The surface this binder covers is the edge of a β-sheet, with the hydrophobic side chains and loops beside it, on LptA, a periplasmic lipopolysaccharide transport protein from Alphaproteobacteria. Every structure and outcome here is a computed prediction, and real binding may differ.

Target sequence: MRTFLLALFLTCLAAPLAWAQTAIGFGGVAHDASQQIEVTSDSLRVDQTSGNAVFIGDVIIIQGDLRMAAGEVTVIYGTGDTQEVQQVLAMGGVLLTRGDDAAEGEQAEYSVADGTVIMSGNVLVTQGRTTIAGDRLNIDLTTGNGTVEGRVRTILQPDGQ

Starting binder, a 79-residue minibinder: MRRFRVKVLSPEGKSLLLEFGSREEAEEFVEEVREEIRENPEEYRGVLIARNYLDKERRFFVYVNKPKVFLERFEFEEQ

The binder's third strand pairs with the target's edge strand, from I37 to S41, while binder L48, A50 and Y63 reach hydrophobic residues nearby. Each step makes substitutions in the incumbent, the best binder so far, which is initially the starting design.

Q: Binder R51, in strand 3, pairs its backbone with target V39 and S41 and rests on T40. Binder N65, in a loop, lies against target Y77 and hydrogen-bonds to the Q83 backbone. True or false: with R51N/N65R, the binder is no longer predicted to bind as well as the incumbent.

A: True, and by a wide margin. No reliable complex emerges. A long, charged arginine may not fit where asparagine did, but this step cannot separate the two substitutions.

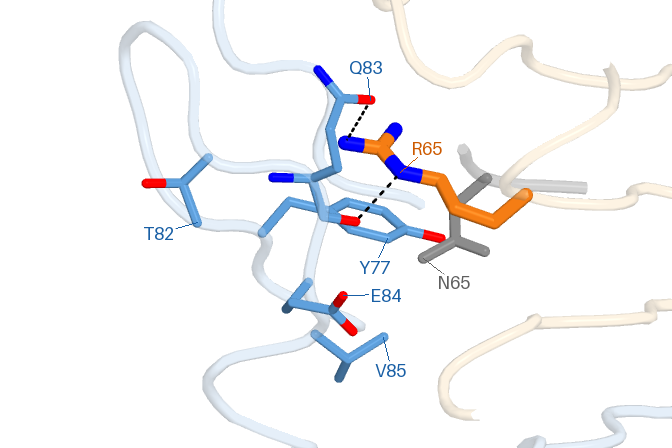
N65R near target Y77, Q83 and E84, with the old side chain gray, the new one orange and target residues blue. Here and below, any dashes link polar atoms that lie close in one sampled model; the description keeps to bonds found in a majority of the models.

Q: Binder loop residue K14 grazes target S50, Y77, G78 and Q83. Binder N52, in strand 3, hydrogen-bonds to the backbone of target S41 and D42 and contacts S43 and L44. True or false: the K14G/N52M variant is predicted to bind less tightly than the incumbent.

A: False; it is predicted to bind more tightly and becomes the incumbent. M52 gives up the hydrogen bonds but stays against target S43 and L44, and G14 only brushes Q83. Binder R45 and G46 loosen their hold on target S34. A nonpolar side chain plausibly suits the leucine, though removing the lysine may also help.

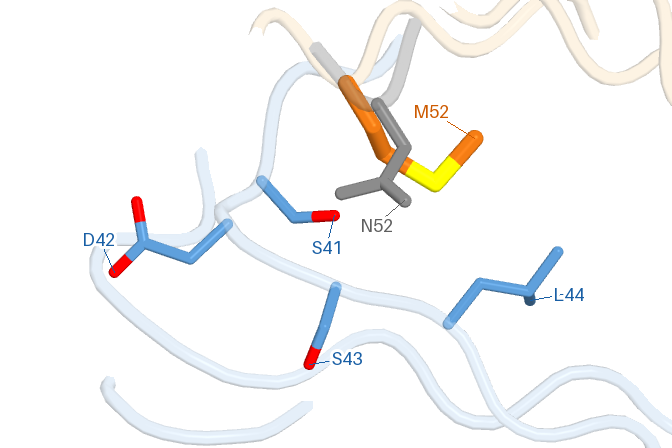
N52M beside target S41, D42, S43 and L44.

Q: Binder I37, in the first helix, leans on target Q36, and binder A50, in strand 3, sits against target V39 and F55. If I37V/A50V were made, would predicted binding suffer?

A: Yes, severely, and the binder finds no dependable position. Branched valine may crowd a space that fits alanine, or the shorter helix residue may give less support.

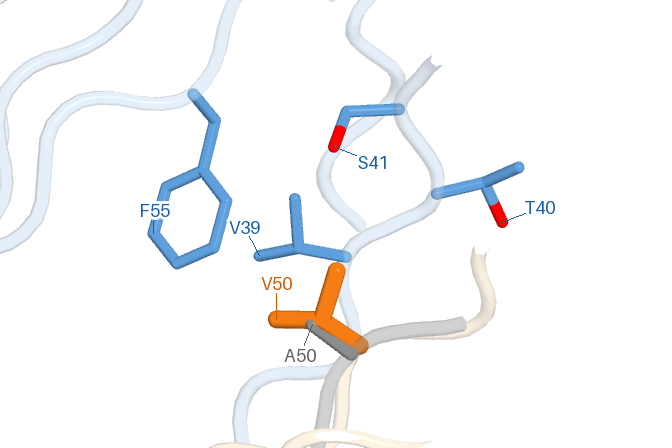
A50V with target V39, T40, S41 and F55.

Q: Binder P11, in strand 1, touches target Q48, while binder M52 lies on target S43 and L44. Could you tell me whether P11N/M52Y is likely to hurt the interaction?

A: No, the predicted interaction stays about the same, and the incumbent stands. N11 makes no lasting contact. Y52 keeps methionine's partners and adds target S41, while binder R51 gains a salt bridge to target E38. Position 52 seems to have room for a ring.

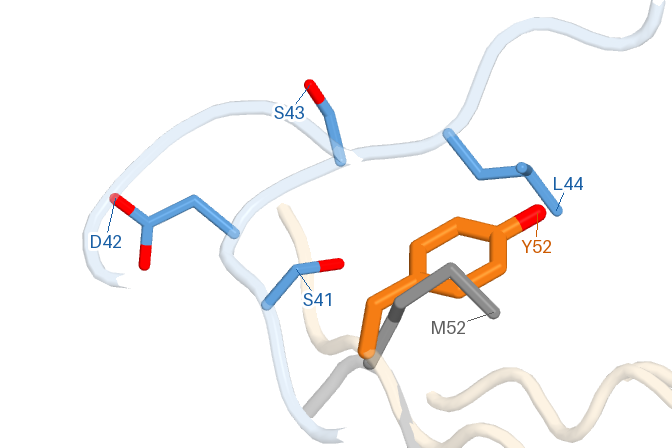
M52Y beside target S41, S43 and L44.

Q: Binder G46, in the loop before strand 3, skims target Q83, E84 and V85, and binder N65 holds target Y77 and the Q83 backbone. Does G46F/N65Y damage predicted binding?

A: It does, badly. Yet F46 reaches target A33, S34, E84 and V112 and bonds to the S34 backbone, and Y65 keeps asparagine's contacts. Binder V47 does leave target Q36. Added contact is evidently no guarantee, perhaps because the rings strain their loops.

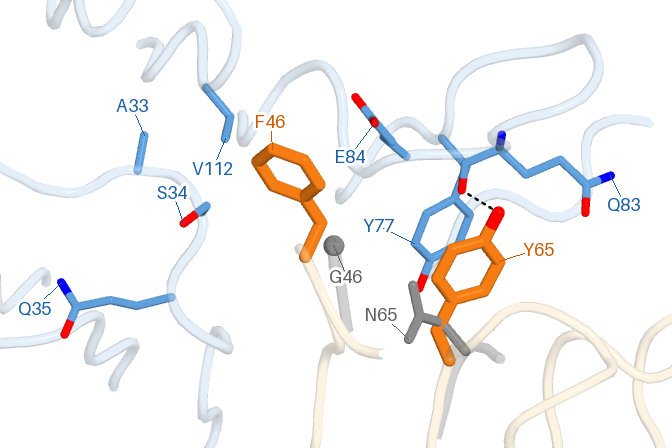
G46F and N65Y among target A33, S34, Y77, Q83, E84 and V112.

Q: Binder R34, in the first helix, forms a salt bridge with target E38, and binder G46 lies lightly against target Q83 to V85. Does R34K/G46D make this a better binder in the prediction?

A: No, a much worse one. K34 preserves the salt bridge, but D46 presses against target E84, and binder V47 again leaves target Q36. Two neighbouring negative charges make the aspartate the likelier cause.

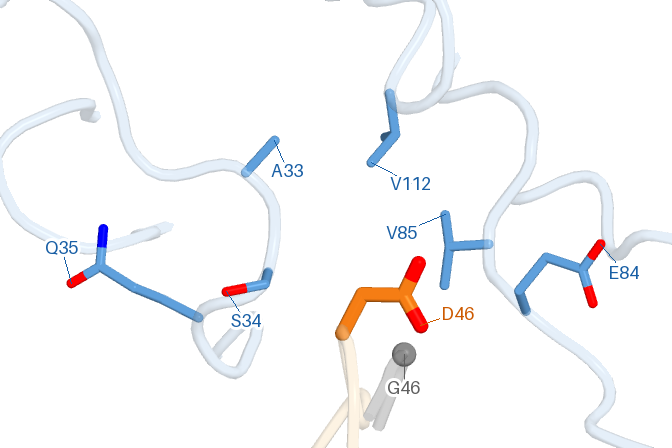
G46D near target S34, E84 and V85.

Q: Binder P11 touches target Q48, while binder E36, in the first helix, has no lasting target contact. True or false: with P11E/E36D, predicted binding falls below the incumbent's.

A: False; predicted binding improves, and both substitutions are kept. Neither new residue holds the target. Instead, binder G13 hydrogen-bonds to target Q83, binder G46 regains its backbone bond to target S34, and binder M52 reaches target F55, although binder V47 leaves target Q36. The benefit looks indirect, perhaps a resettling of the backbone.

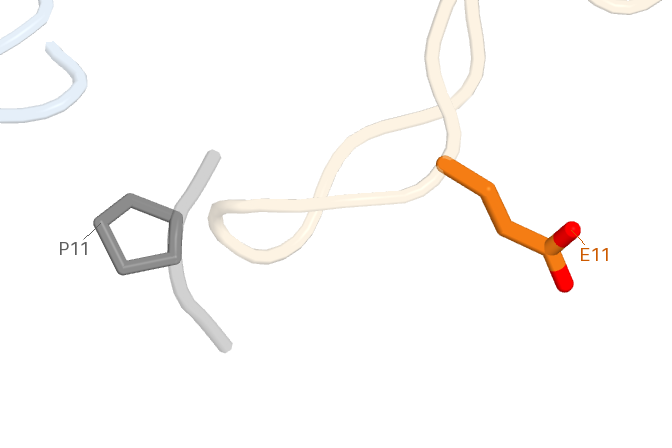
P11E, with the old binder laid onto the new pose and no target residue near enough to draw.

Q: Binder G46 now pairs with the backbone of target S34, and binder R51 pairs with target V39 and S41 beside T40. True or false: G46I/R51H is expected to bind less tightly than the incumbent.

A: True, far less tightly. I46 keeps the S34 bond, but H51 loses the pairing with S41. Binder I49 also leaves target E38, and binder K66 loses its salt bridge to target E84. The shortened pairing could be responsible, as could a loop that needs glycine's flexibility.

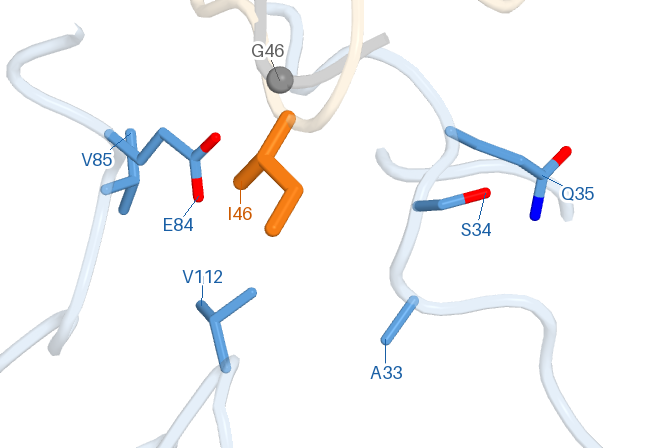
G46I near target A33, S34, E84 and V85.

Q: Binder G46 bonds to target S34, and binder A50 nestles against target V39 and F55. If G46S/A50E were made, would predicted binding suffer?

A: Yes, greatly; no trustworthy arrangement is found. Burying a glutamate against valine and phenylalanine should be costly, and losing the glycine may add to that.

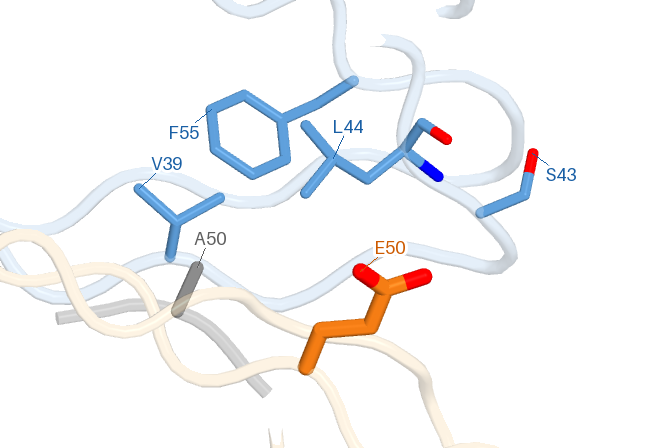
A50E, laid onto the earlier design's pose, with target V39, S43, L44 and F55.

Q: Binder I37 rests on target Q36, and binder L48, in strand 3, fills a hydrophobic patch formed by target I37, V39, V75 and V85. Would you expect I37Q/L48R to hurt the interaction?

A: Yes, the predicted harm is large, and the binder's placement becomes uncertain. Arginine probably cannot bury its charge in that patch, though the polar glutamine may contribute.

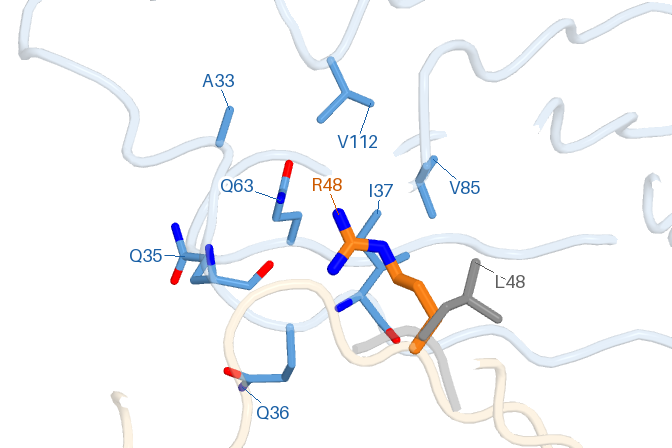
L48R, laid onto the earlier design's pose, near target Q36, I37, V85 and V112.

Q: Binder L54, in strand 3, just reaches target D42, and binder loop residue K66 forms a salt bridge with target E84. Does L54R/K66V damage predicted binding?

A: It does; predicted binding suffers. R54 only skims target D42 and S43, and V66 loses touch with the target. Binder R45 takes over the bridge to E84, but binder G13, G46 and I49 lose contacts. The lysine may help anchor this side of the interface.

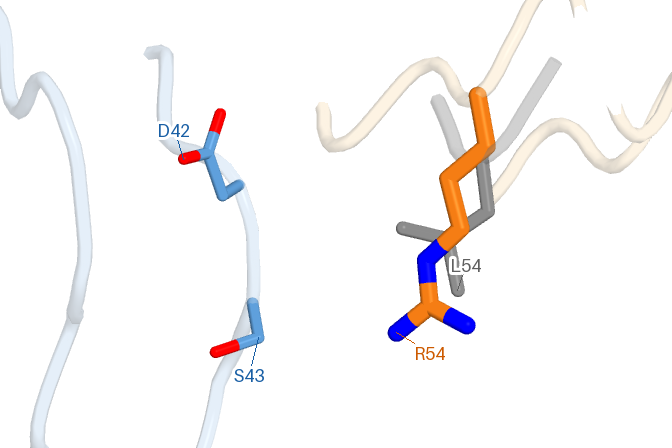
L54R beside target D42 and S43.

Q: In the loop before strand 3, binder Y44 brushes target S34 and Q36, and binder R45 brushes S34. Does Y44G/R45K make this a better binder in the prediction?

A: No, a far worse one. G44 stays near the same residues and K45 settles on S34, but the binder shifts, losing contacts with target Q83, E38 and F55. The tyrosine may support the loop from within the binder.

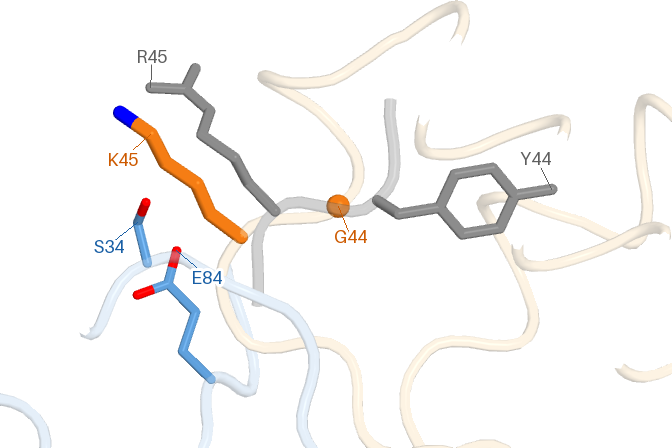
Y44G and R45K near target S34 and E84.

Q: Binder L17, in strand 2, grazes target L44. Binder I49, in strand 3, pairs its backbone with target I37 and V39 and rests on E38. True or false: with L17I/I49P, the binder is no longer expected to bind as well.

A: True, by a long way, and no credible complex forms. Proline lacks the backbone NH needed for strand pairing, which makes it the likelier cause.

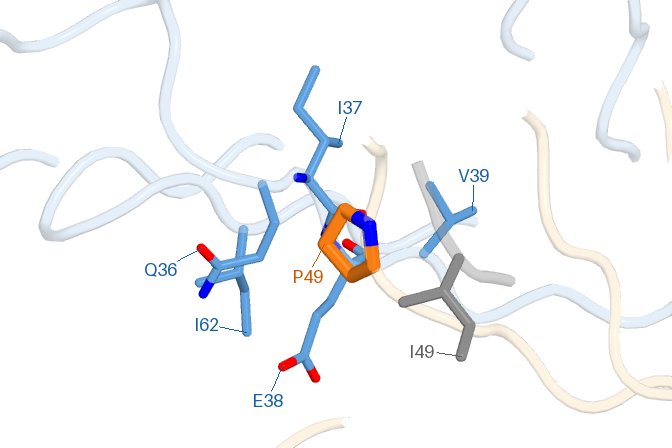
I49P, laid onto the earlier design's pose, opposite target I37, E38 and V39.

Q: Neither binder V8, in strand 1, nor binder loop residue D55 has a lasting target contact. True or false: V8S/D55E is predicted to bind less tightly than the incumbent.

A: False; it is predicted to bind more tightly and takes over as incumbent. The new residues also stay clear of the target, but binder E12 now meets target V46 and hydrogen-bonds to Q48, and binder S15 hydrogen-bonds to target Q83. Serine may let the first two strands adjust, though neither substitution is tested alone.

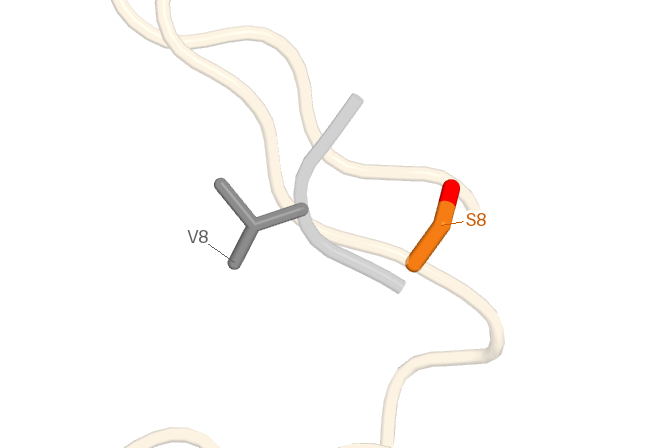
V8S, with no target residue near enough to draw.

Q: Binder R45 now rests on target S34, and binder N65 still engages target Y77 and the Q83 backbone. If R45S/N65V were made, would predicted binding suffer?

A: Yes, it would. S45 merely skims target E84, and V65 keeps Y77 but loses the hydrogen bond, which its side chain cannot supply. The new contacts of binder E12 and S15 vanish too, suggesting that these neighbouring interactions support one another.

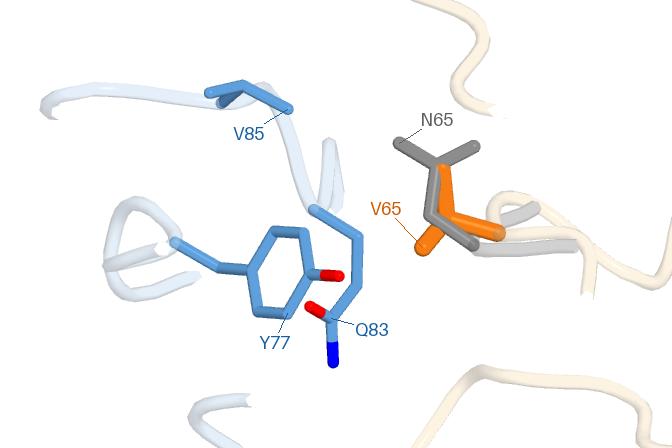
N65V with target Y77, Q83 and V85.

Q: Binder L48 sits among target I37, V39, V75 and V85, while binder K66 lies on target Q83 and bridges to E84. Is L48F/K66W likely to hurt the interaction?

A: Yes, predicted binding drops sharply, with no convincing placement. Phenylalanine is hydrophobic but may be too bulky for leucine's space, and tryptophan cannot form the salt bridge.

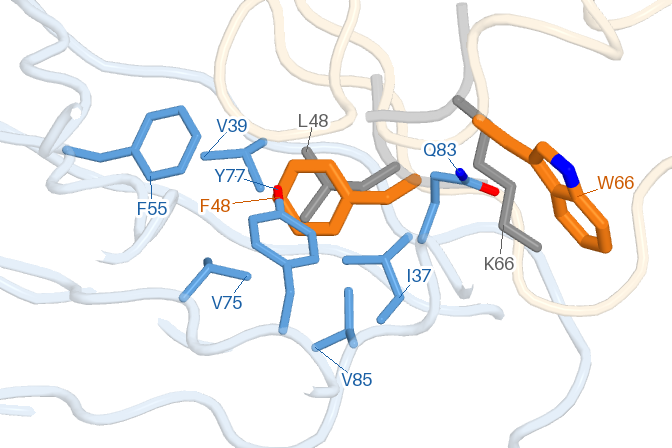
L48F and K66W near target I37, V39, V75, Q83 and V85.

Q: Binder R51 pairs with target V39 and S41 beside T40, and binder L54 grazes target D42. Does R51N/L54H damage predicted binding?

A: It doesn't; predicted binding is stable, and the incumbent stays. N51 keeps the same contacts, while H54 bonds to the target's D42 backbone and touches S43. Arginine thus seems dispensable here, which points to N65R in the first step, although the surrounding sequence has since changed.

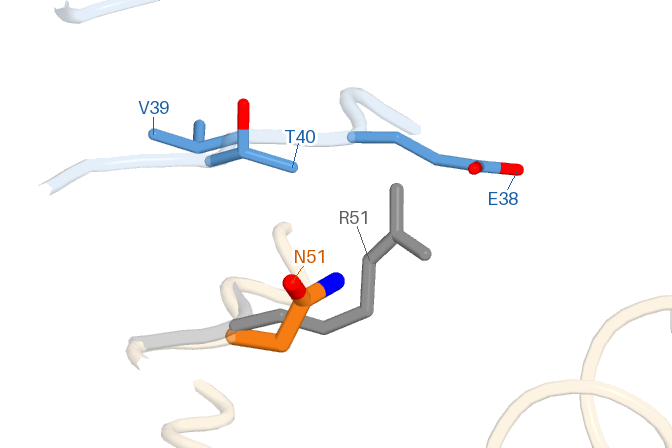
R51N opposite target E38, V39 and T40.

Q: Binder L17 lightly touches target L44, and binder A50 sits against target V39 and F55. Does L17Q/A50V make this a better binder in the prediction?

A: No, a much worse one. Q17 loses touch with the target. V50 keeps alanine's partners, but binder L48 leaves target V39, and binder E12 leaves target V46 and Q48. A second failure with A50V suggests crowding, though glutamine could also disturb the binder's fold.

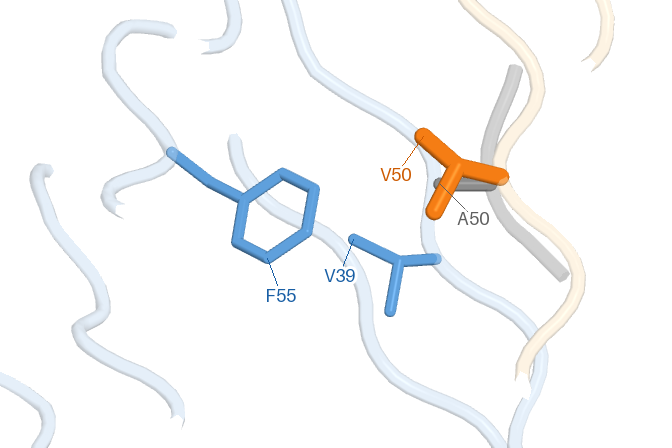
A50V against target V39 and F55.

The best design overall carries K14G/N52M, P11E/E36D and V8S/D55E. It is predicted to bind far better than the start, with a confidently modelled interface.

Final binder: MRRFRVKSLSEEGGSLLLEFGSREEAEEFVEEVREDIRENPEEYRGVLIARMYLEKERRFFVYVNKPKVFLERFEFEEQ

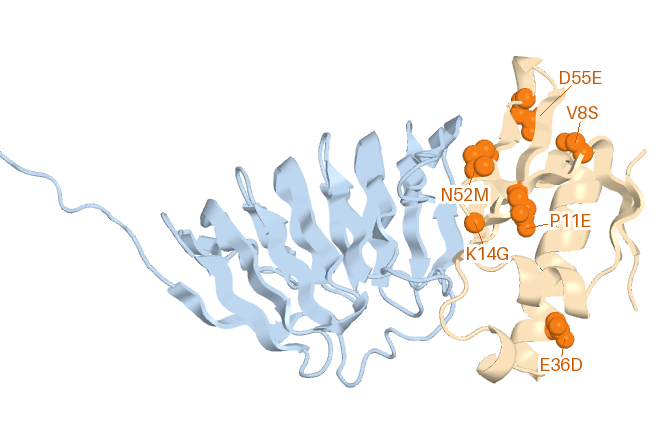
The final complex, with the target pale blue, the binder pale orange and side chains that differ from the start as orange spheres.

The predictions favor a binder that extends the target's sheet, pairing the backbone of its residues 46, 47, 49 and 51 along target S34 to S41. Beside that seam they favor binder leucine at 48 for the target's I37, V39, V75 and V85 patch, and a small alanine at 50 against target V39 and F55. Binder position 52 suits methionine or tyrosine over target L44, with binder Y63 alongside, hydrogen-bonding to target Y77.

Around the rim, they favor polar partners: binder R34 for target E38, K66 for target E84, E12 for target Q48, and G13, S15 and N65 for target Q83. Residues that never hold the target can still matter. Since substitutions came in pairs, individual blame is inferred, but the predictions argue against proline in the pairing strand, charge or extra bulk at binder 48 and 50, and replacing binder G46 or N65.